The target is an alpha amylase C-terminal domain-containing protein from Dyadobacter.

Target sequence: MNTEISPPSSGLQQKETALQDFLKAFMHTPASMRELQSLIEQQPDLLLGDHYWRTISQNGIDFNLPSDNDGSIGNLIAFSRISNEREVLCAINLHTQDHTAVYVTLDDSMHLSGSKMNCLYASAASPQELNVEDRNGKAVRLTVPPRGLVIYA

Starting nanobody (the binder, numbered sequentially): QVQLVESGGGLVQAGDSLRLSCAASGRTALFSHVAWFRQAPGKEREFVAAISWSRGSTYYADSVRGRFTISKDNAKNTVNLRMNSLKSEDTAIYYCAAILILFLPNPPDPERYDYWGQGTQVTVSS

Co-folded model of the target and the binder:
Amino acid sequence: MNTEISPPSSGLQQKETALQDFLKAFMHTPASMRELQSLIEQQPDLLLGDHYWRTISQNGIDFNLPSDNDGSIGNLIAFSRISNEREVLCAINLHTQDHTAVYVTLDDSMHLSGSKMNCLYASAASPQELNVEDRNGKAVRLTVPPRGLVIYA
Amino acid sequence: QVQLVESGGGLVQAGDSLRLSCAASGRTALFSHVAWFRQAPGKEREFVAAISWSRGSTYYADSVRGRFTISKDNAKNTVNLRMNSLKSEDTAIYYCAAILILFLPNPPDPERYDYWGQGTQVTVSS
């Protein structure tokens, strides 16, 4: 039995475009930027790891890249920057009004089940810690404010 | 709030050297890359060179490799383009541009750049 996976290039182009559009708008908002700028000044290499798009799931079982057809969760874009020492998980929520909560995949080898990821940045009040769960791989349940950015590591 | 201001353009003869500077202000800690692009009349904007803001890695278009050098002066928040062995084909408006840290970088792609300067004219006479 063969399972075909859609070519990642079209999904990657959509994620790339959406991320760039969000960041253009977000980076012109002064309040959001002060704390992010302070974080990067303290840790200039924080986001310089290899880029990995992360899959998401509403039910914690079926993980896919978000698409325009996914309604409520299709507005969440997640990616990691991975270096030798850690995974830095970033997520944006394109929804203008609603929080988006989804399971998000992590690197399977860098995290123990039951370990924690800590909030390094959130554009609005967000949980300080996320618990790493086994979901046929490693994942966290992530809640992102509307039009928000969060960074966990 | 981010501003990029180019300077150093002018009229020179083929074979001459010229140094362009890009003064960056505002939230420069959030830069991923800074690059020079150029645009000749009737042509599309063309990548020239880029430098990683924090790591200093450099990238060059094939047409300028070996002749142009991009560098960053951390004390002045400037990015410089030293242009040696100038040719008439180098005649263009030169633009400074920046990519922010959370963007997915692809230094030769002008669509990755959110901030642009107004440009400085370089004219190389034969």
């Amino acid at each position: 039995m063969n399972t075909e996976i859609s070519p990642p290039s079209s999904g990657l182009q959509q994620k790339e475009t959406a991320l760039q559009d969000f960041l253009k708008a977000f980076m012109h908002t002064p309040a959001s930027m002060r704390e992010l700028q302070s974080l990067i000044e303290q840790q200039p290499d924080l986001l310089l790891g290899d880029h990995y798009w992360r899959t998401i799931s509403q039910n914690g079982i079926d993980f896919n890249l978000p698409s325009d057809n996914d309604g409520s969760i299709g507005n969440l874009i997640a990616f990691s920057r991975i270096s030798n020492e850690r995974e830095v998980l970033c997520a944006i929520n394109l929804h203008t009004q609603d929080h988006t909560a989804v399971y998000v995949t992590l690197d399977d080898s860098m995290h123990l089940s039951g370990s924690k990821m800590n909030c390094l940045y959130a554009s609005a009040a967000s949980p300080q810690e996320l618990n790493v769960e086994d979901r046929n791989g490693k994942a966290v349940r992530l809640t992102v404010p509307p039009r928000g950015l969060v960074i966990y590591a | 709030q981010v501003q990029l201001v180019e300077s150093g353009g002018g009229l020179v003869q083929a074979g001459d050297s010229l140094r362009l500077s890009c003064a960056a202000s505002g939230r420069t800690a959030l830069f991923s890359h800074v690059a020079w692009f150029r645009q000749a009349p009737g042509k599309e904007r063309e990548f020239v060179a880029a430098i990683s803001w924090s790591r200093g890695s450099t990238y060059y278009a094939d047409s300028v490799r070996g002749r142009f050098t991009i560098s960053k002066d951390n004390a002045k928040n400037t990015v410089n383009l030293r242009m040696n062995s100038l040719k008439s084909e180098d005649t263009a408006i030169y633009y400074c541009a920046a990519i922010l840290i959370l963007f997915l970088p692809n230094p030769p792609d002008p669509e990755r750049y959110d901030y642009w300067g107004q440009g400085t004219q370089v004219t190389v006479s034969s």

All structures here are computed, as is every call on whether a mutation helps, hurts or preserves binding; nothing is measured.

## Round 1: D114G

The binder's D114, in CDR3, rests against target K24. The likely effect of D114G is stronger predicted binding, so this becomes the template, the design that further mutations build on. Glycine only grazes the target, but the binder's L100 gains target L23 and K24, and its L102 gains F79, while other loop contacts drop away. Removing the side chain may let CDR3 settle better.

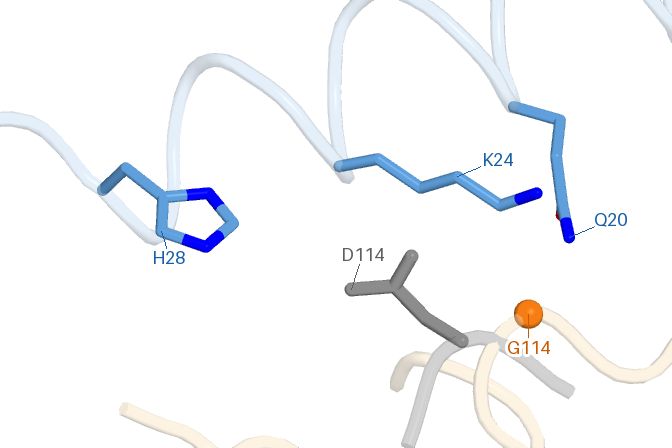
D114G near target Q20, K24 and H28, with the old side chain gray, the new one orange and target residues blue. Each close-up shows one of several predicted models, with close polar atoms joined by dashes; the text counts only contacts that most of the models share.

## Round 2: R55E+R112S

R55 (CDR2) and R112 (CDR3) form salt bridges with target D45 and E16, respectively. Basically, R55E+R112S pushes predicted binding downward, and the template stays. Both bridges vanish, and E55 puts a negative charge near D45. Either mutation could be responsible.

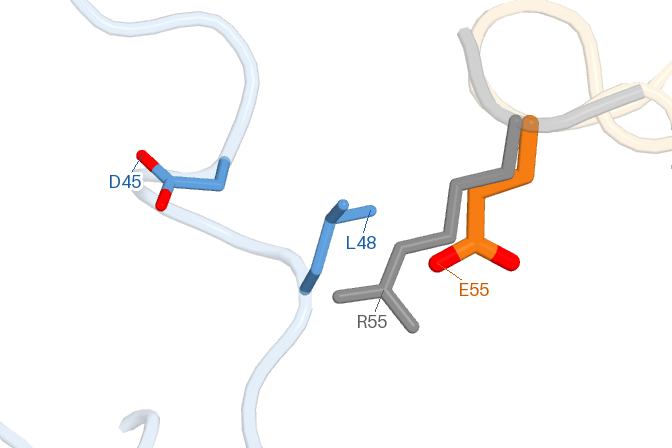
R55E beside target D45 and L48.

## Round 3: L104R

L104, in CDR3, lies against target H51. In the L104R variant, the modelled interaction is about preserved, so the template keeps leucine. Arginine retains H51 and bridges to target E16, but the binder's F103 loses its backbone hydrogen bond to target R81. Gain and loss may cancel.

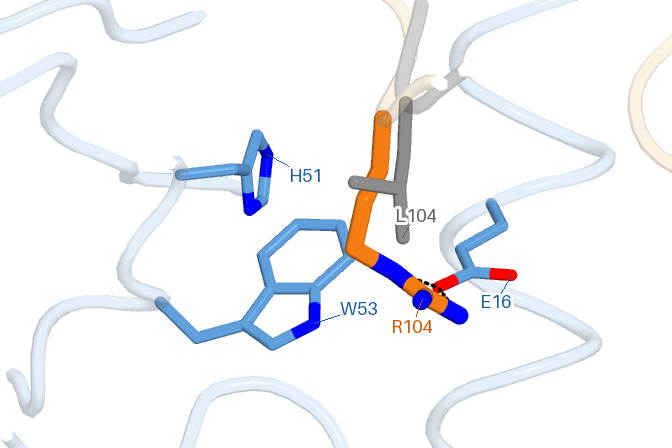
L104R with target E16, H51 and W53.

## Round 4: R55Y+L100S

R55 touches target D45 and L48, while L100 covers L23, K24 and M27 on a target helix. Predicted consequence of R55Y+L100S: greatly weakened binding, so the pair is dropped. No reliable pose emerges. Losing a charge pair and a hydrophobic side chain together is a plausible cause.

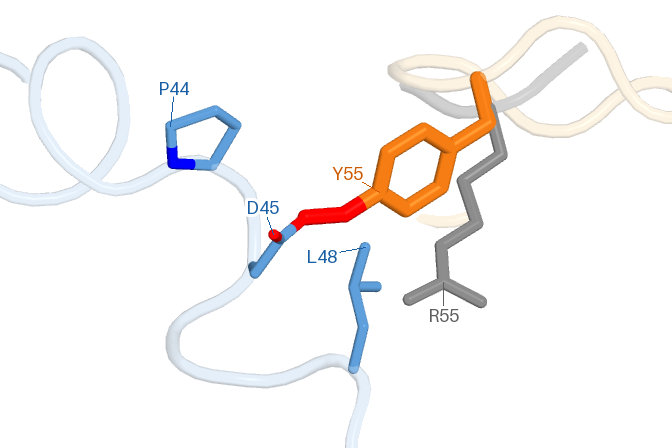
R55Y near target P44, D45 and L48.

## Round 5: L102I+Y113R

In CDR3, L102 sits among target L23, L47, F79 and L149, whereas Y113 just brushes Q20. L102I+Y113R is expected to leave the binder holding on far less tightly, and the template stays. The model cannot place this variant with confidence. Isoleucine's branching near the backbone may suit the hydrophobic pocket poorly, though the added arginine could also matter.

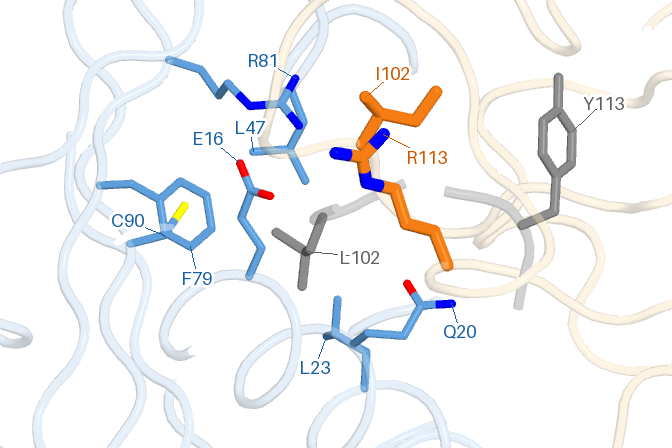
L102I+Y113R overlaid on the template's pose, with target Q20, L23, L47 and F79.

## Round 6: S54V+F103M

S54 (CDR2) grazes target P44 and L48. F103 (CDR3) contacts target E16, L19 and Q20, and its backbone bonds to R81. Here's my read on S54V+F103M: a predicted gain in affinity, and a new template.

V54 packs against P44 and L48, and M103 trades E16 for L23 while keeping the R81 bond. The binder's R112 gains a backbone bond to target Q20, though its R55 loses the D45 bridge. Both new side chains plausibly improve hydrophobic fit, so neither gets sole credit.

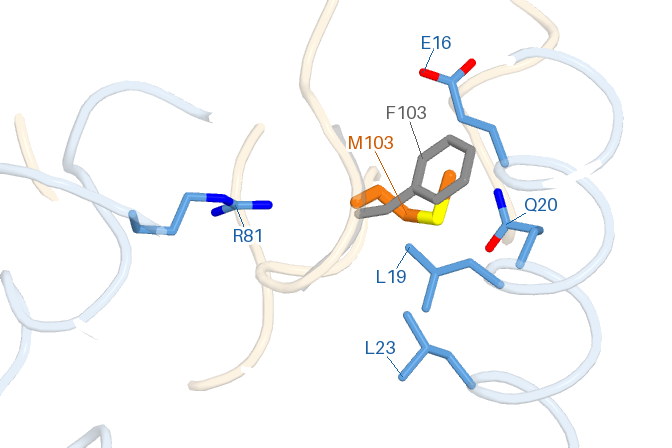
F103M among target E16, L19, Q20, L23 and R81.

## Round 7: M103F+R112K

M103 lies along target L19, Q20 and L23, and R112 holds E16 and Q20. The likely effect of M103F+R112K is weaker predicted binding, so neither is kept. Phenylalanine retains methionine's contacts and lysine still bridges to E16, but the backbone bond to Q20 goes, as does the contact between binder L102 and target F79. The loop may be seated less well.

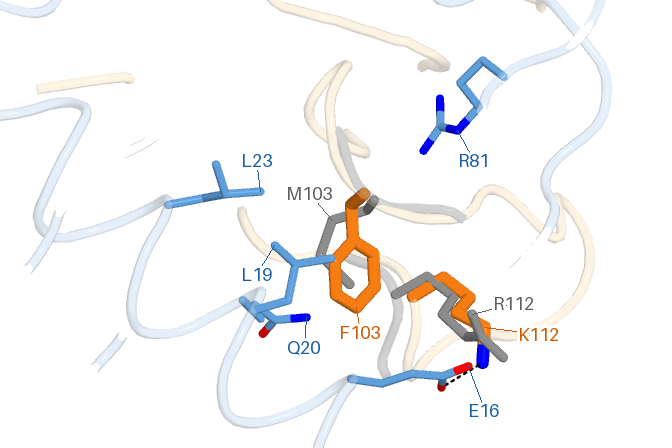
M103F+R112K with target E16, L19, Q20, L23 and R81.

## Round 8: M103H+R112K

The same residues change: M103, on target L19, Q20 and L23, and R112, on E16 and Q20. Basically, M103H+R112K pushes predicted binding sharply downward, and the template stands. H103 touches only E16, and the backbone bonds from binder 102 and 103 to target R81 disappear. Round 7 also had K112, so the extra damage points to histidine, probably too polar for these leucines.

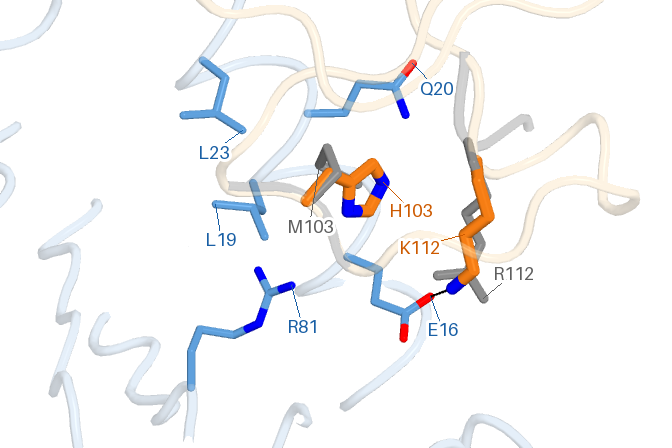
M103H+R112K with target E16, L19, Q20, L23 and R81.

## Round 9: L30F

L30, in CDR1, contacts target M27, M33 and I40. In the L30F variant, the modelled interaction is strengthened, and this becomes the template. Phenylalanine keeps those partners and adds L36 and Q37. The larger ring seems to fill this mostly hydrophobic helical surface better.

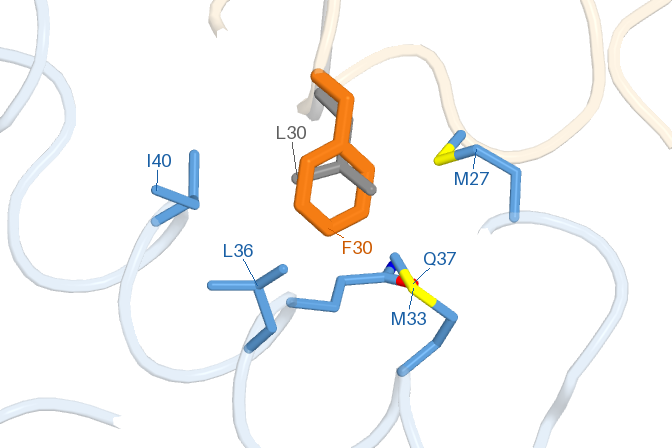
L30F against target M27, M33, L36, Q37 and I40.

## Round 10: A29F

Next door, the binder's A29 hardly reaches target I40 and E41. Predicted consequence of A29F: roughly preserved binding, so alanine stays. The ring contacts target M33, Q37 and I40, but binder R27 and L102 lose hydrogen bonds to target Q37 and R81, respectively. Those losses may offset the added packing.

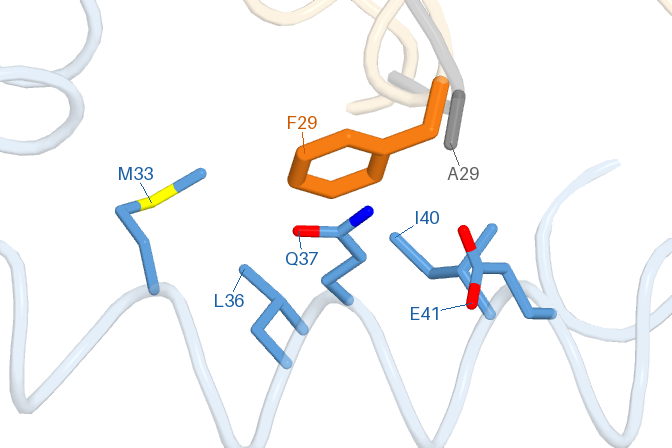
A29F near target M33, L36, Q37, I40 and E41.

## Round 11: M103T

In the current template, M103 spans target E16, L19, Q20 and L23, with a backbone bond to R81. M103T is expected to leave the binder attached far less tightly, and it is discarded. Threonine touches only Q20, and binder residues 101 to 103 all lose their backbone bonds to R81. A short, polar side chain probably cannot anchor the loop here.

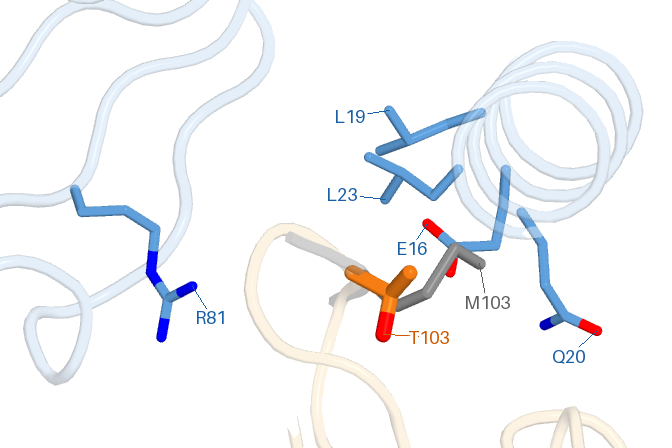
M103T with target E16, L19, Q20, L23 and R81.

## Round 12: L100Y+I101Y

L100 touches target L23 and M27, while I101 touches L47 and bonds to R81 through its backbone. My read on L100Y+I101Y: a large predicted loss in affinity, leaving the template unchanged. Y100 loses L23, and Y101 gains I40 but loses the R81 bond. Binder R112 and G114 also lose their backbone bonds to the target, suggesting that the bulky rings displace CDR3.

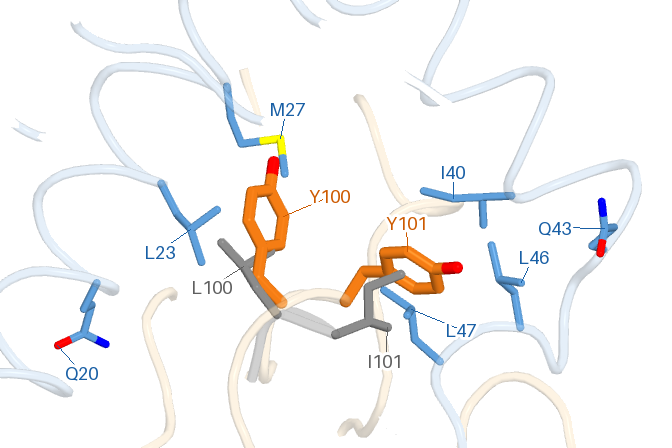
L100Y+I101Y near target L23, M27, I40 and L47.

## Round 13: F30N+E111K

F30 covers target M27, M33, L36, Q37 and I40, while E111 (CDR3) skims Q20. The likely effect of F30N+E111K is much weaker predicted binding, so both are dropped. K111 gains a backbone bond to Q20, but N30 keeps only M27. I suspect the uncovered hydrophobic patch, although the charge reversal is not tested separately.

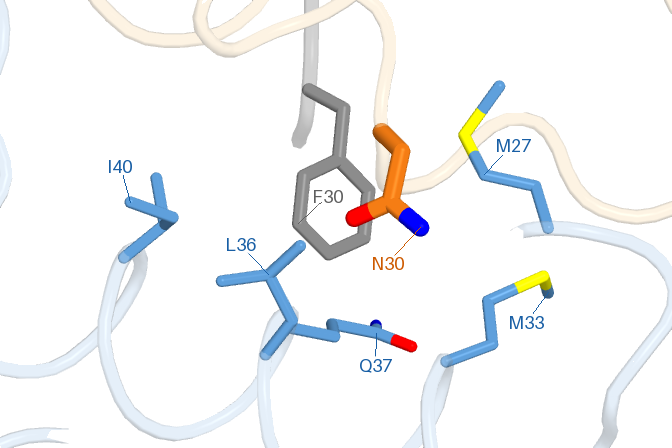
F30N with target M27, M33, L36, Q37 and I40.

## Round 14: I101W+L102F

I101 contacts target L47, and L102 contacts L23, L47 and F79. Both bond to R81 through the backbone. Basically, I101W+L102F pushes predicted binding far downward, and the template stays.

The rings do reach new target residues, including I40 and C90 for W101, and L36 and L149 for F102. However, binder 102 and 103 lose their R81 bonds. Extra bulk may force the loop out of position, so more contact need not mean better fit.

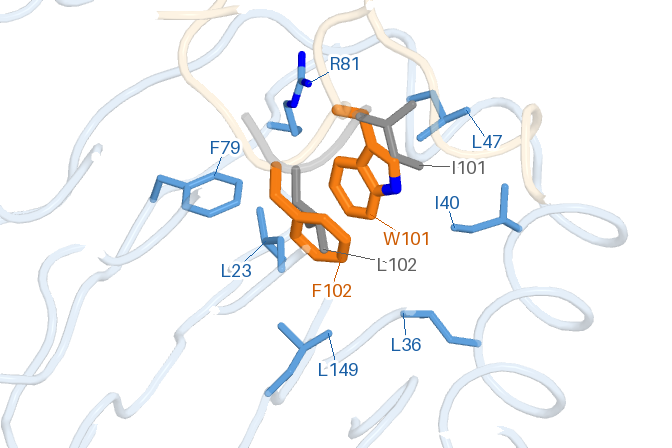
I101W+L102F among target L23, L36, I40, L47, F79, R81 and L149.

## Round 15: I101Q+G114N

I101 sits on target L47, and G114 makes a backbone bond to target K24. In the I101Q+G114N variant, the modelled interaction is greatly weakened, so it goes no further. N114 keeps its bond and Q101 touches L47 and L48, but binder 101 to 103 all let go of target R81. A polar amide among leucines, or the loss of glycine's flexibility, could be to blame.

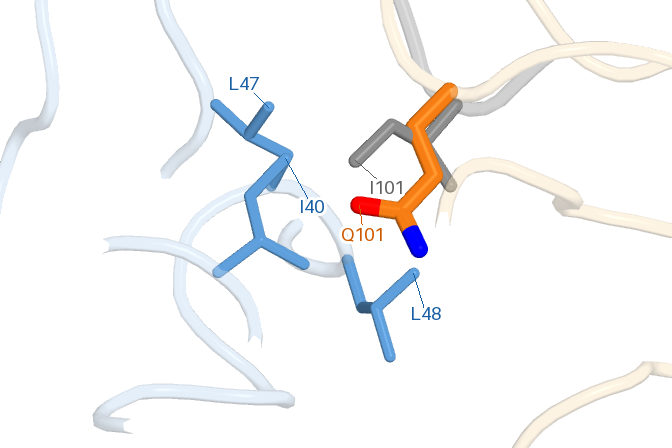
I101Q near target I40, L47 and L48.

## Round 16: F30Q+I101L

F30 covers the target patch from M27 to I40, and I101 touches L47 and R81. Predicted consequence of F30Q+I101L: greatly weakened binding, with the template retained. There is no trustworthy pose to inspect. A polar residue at 30 would echo round 13, but I101L cannot be cleared.

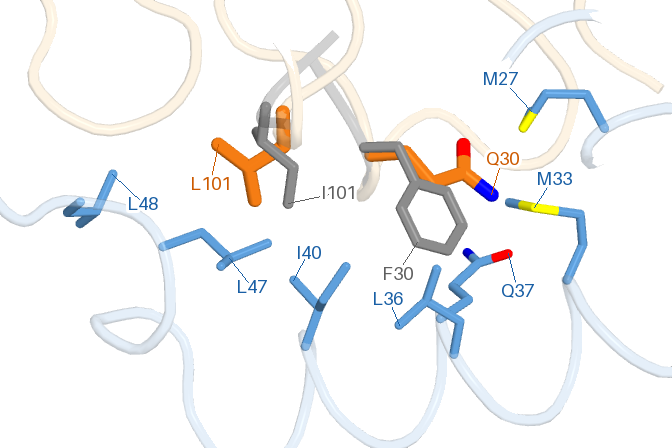
F30Q+I101L with target M27, M33, L36, Q37, I40, L47 and L48.

## Round 17: A29V+L104R

A29 grazes target I40 and E41, and L104 rests on target H51. A29V+L104R is expected to leave the binder holding on more tightly, and it becomes the template.

V29 packs against target Q37 and I40. R104 bridges to E16 and contacts H51 and W53, although binder 102 and 103 lose their R81 bonds. L104R alone was neutral on an earlier template, so the gain could come from valine, the changed background or the combination.

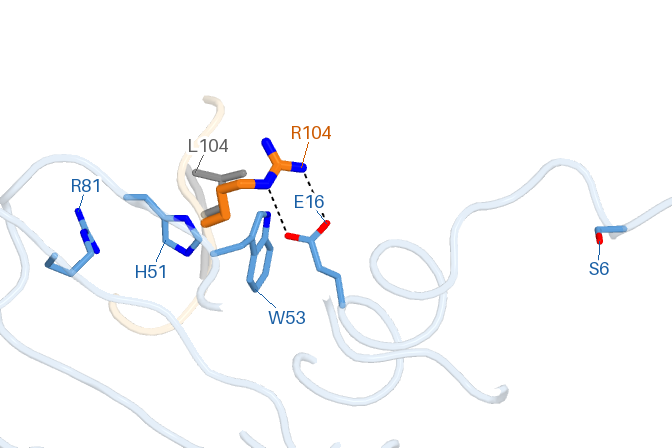
L104R with target E16, H51, W53 and R81.

## What this target wants

The best design carries A29V+L30F+S54V+F103M+L104R+D114G and is predicted to bind far better than the start.

Final sequence: QVQLVESGGGLVQAGDSLRLSCAASGRTVFFSHVAWFRQAPGKEREFVAAISWVRGSTYYADSVRGRFTISKDNAKNTVNLRMNSLKSEDTAIYYCAAILILMRPNPPDPERYGYWGQGTQVTVSS

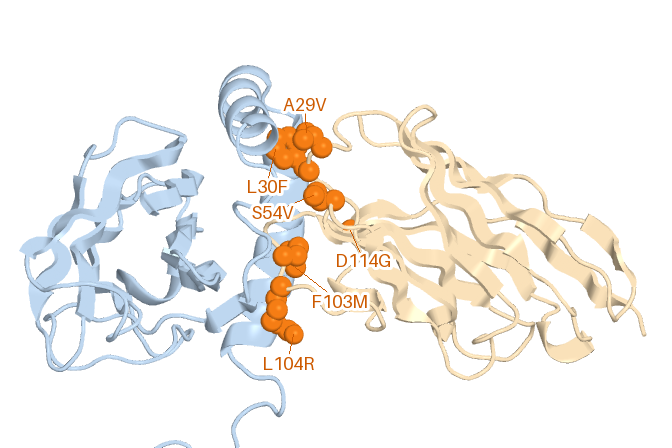
The final complex, with the target pale blue, the binder pale orange and mutated side chains as orange spheres.

The predictions favor a hydrophobic CDR3 core: binder L100, I101 and L102 over target L23, I40, L47, F79 and L149, with flexible M103 along L19 and L23. In CDR1, they favor a large hydrophobic residue, F30, on target M27, M33, L36 and I40. Small hydrophobic valines at binder 29 and 54 suit the edges, though neither is tested alone.

Around that core, they favor binder arginines facing target acids (R55 with D45, R104 and R112 with E16) and glycine at 114. Backbone bonding to target R81 often disappears in poor variants, but the best design keeps it only through I101, so it is an imperfect guide.

The changes to avoid are polar residues at binder 30 and 103 and, judging from paired mutations, aromatic or polar replacements across 100 to 102.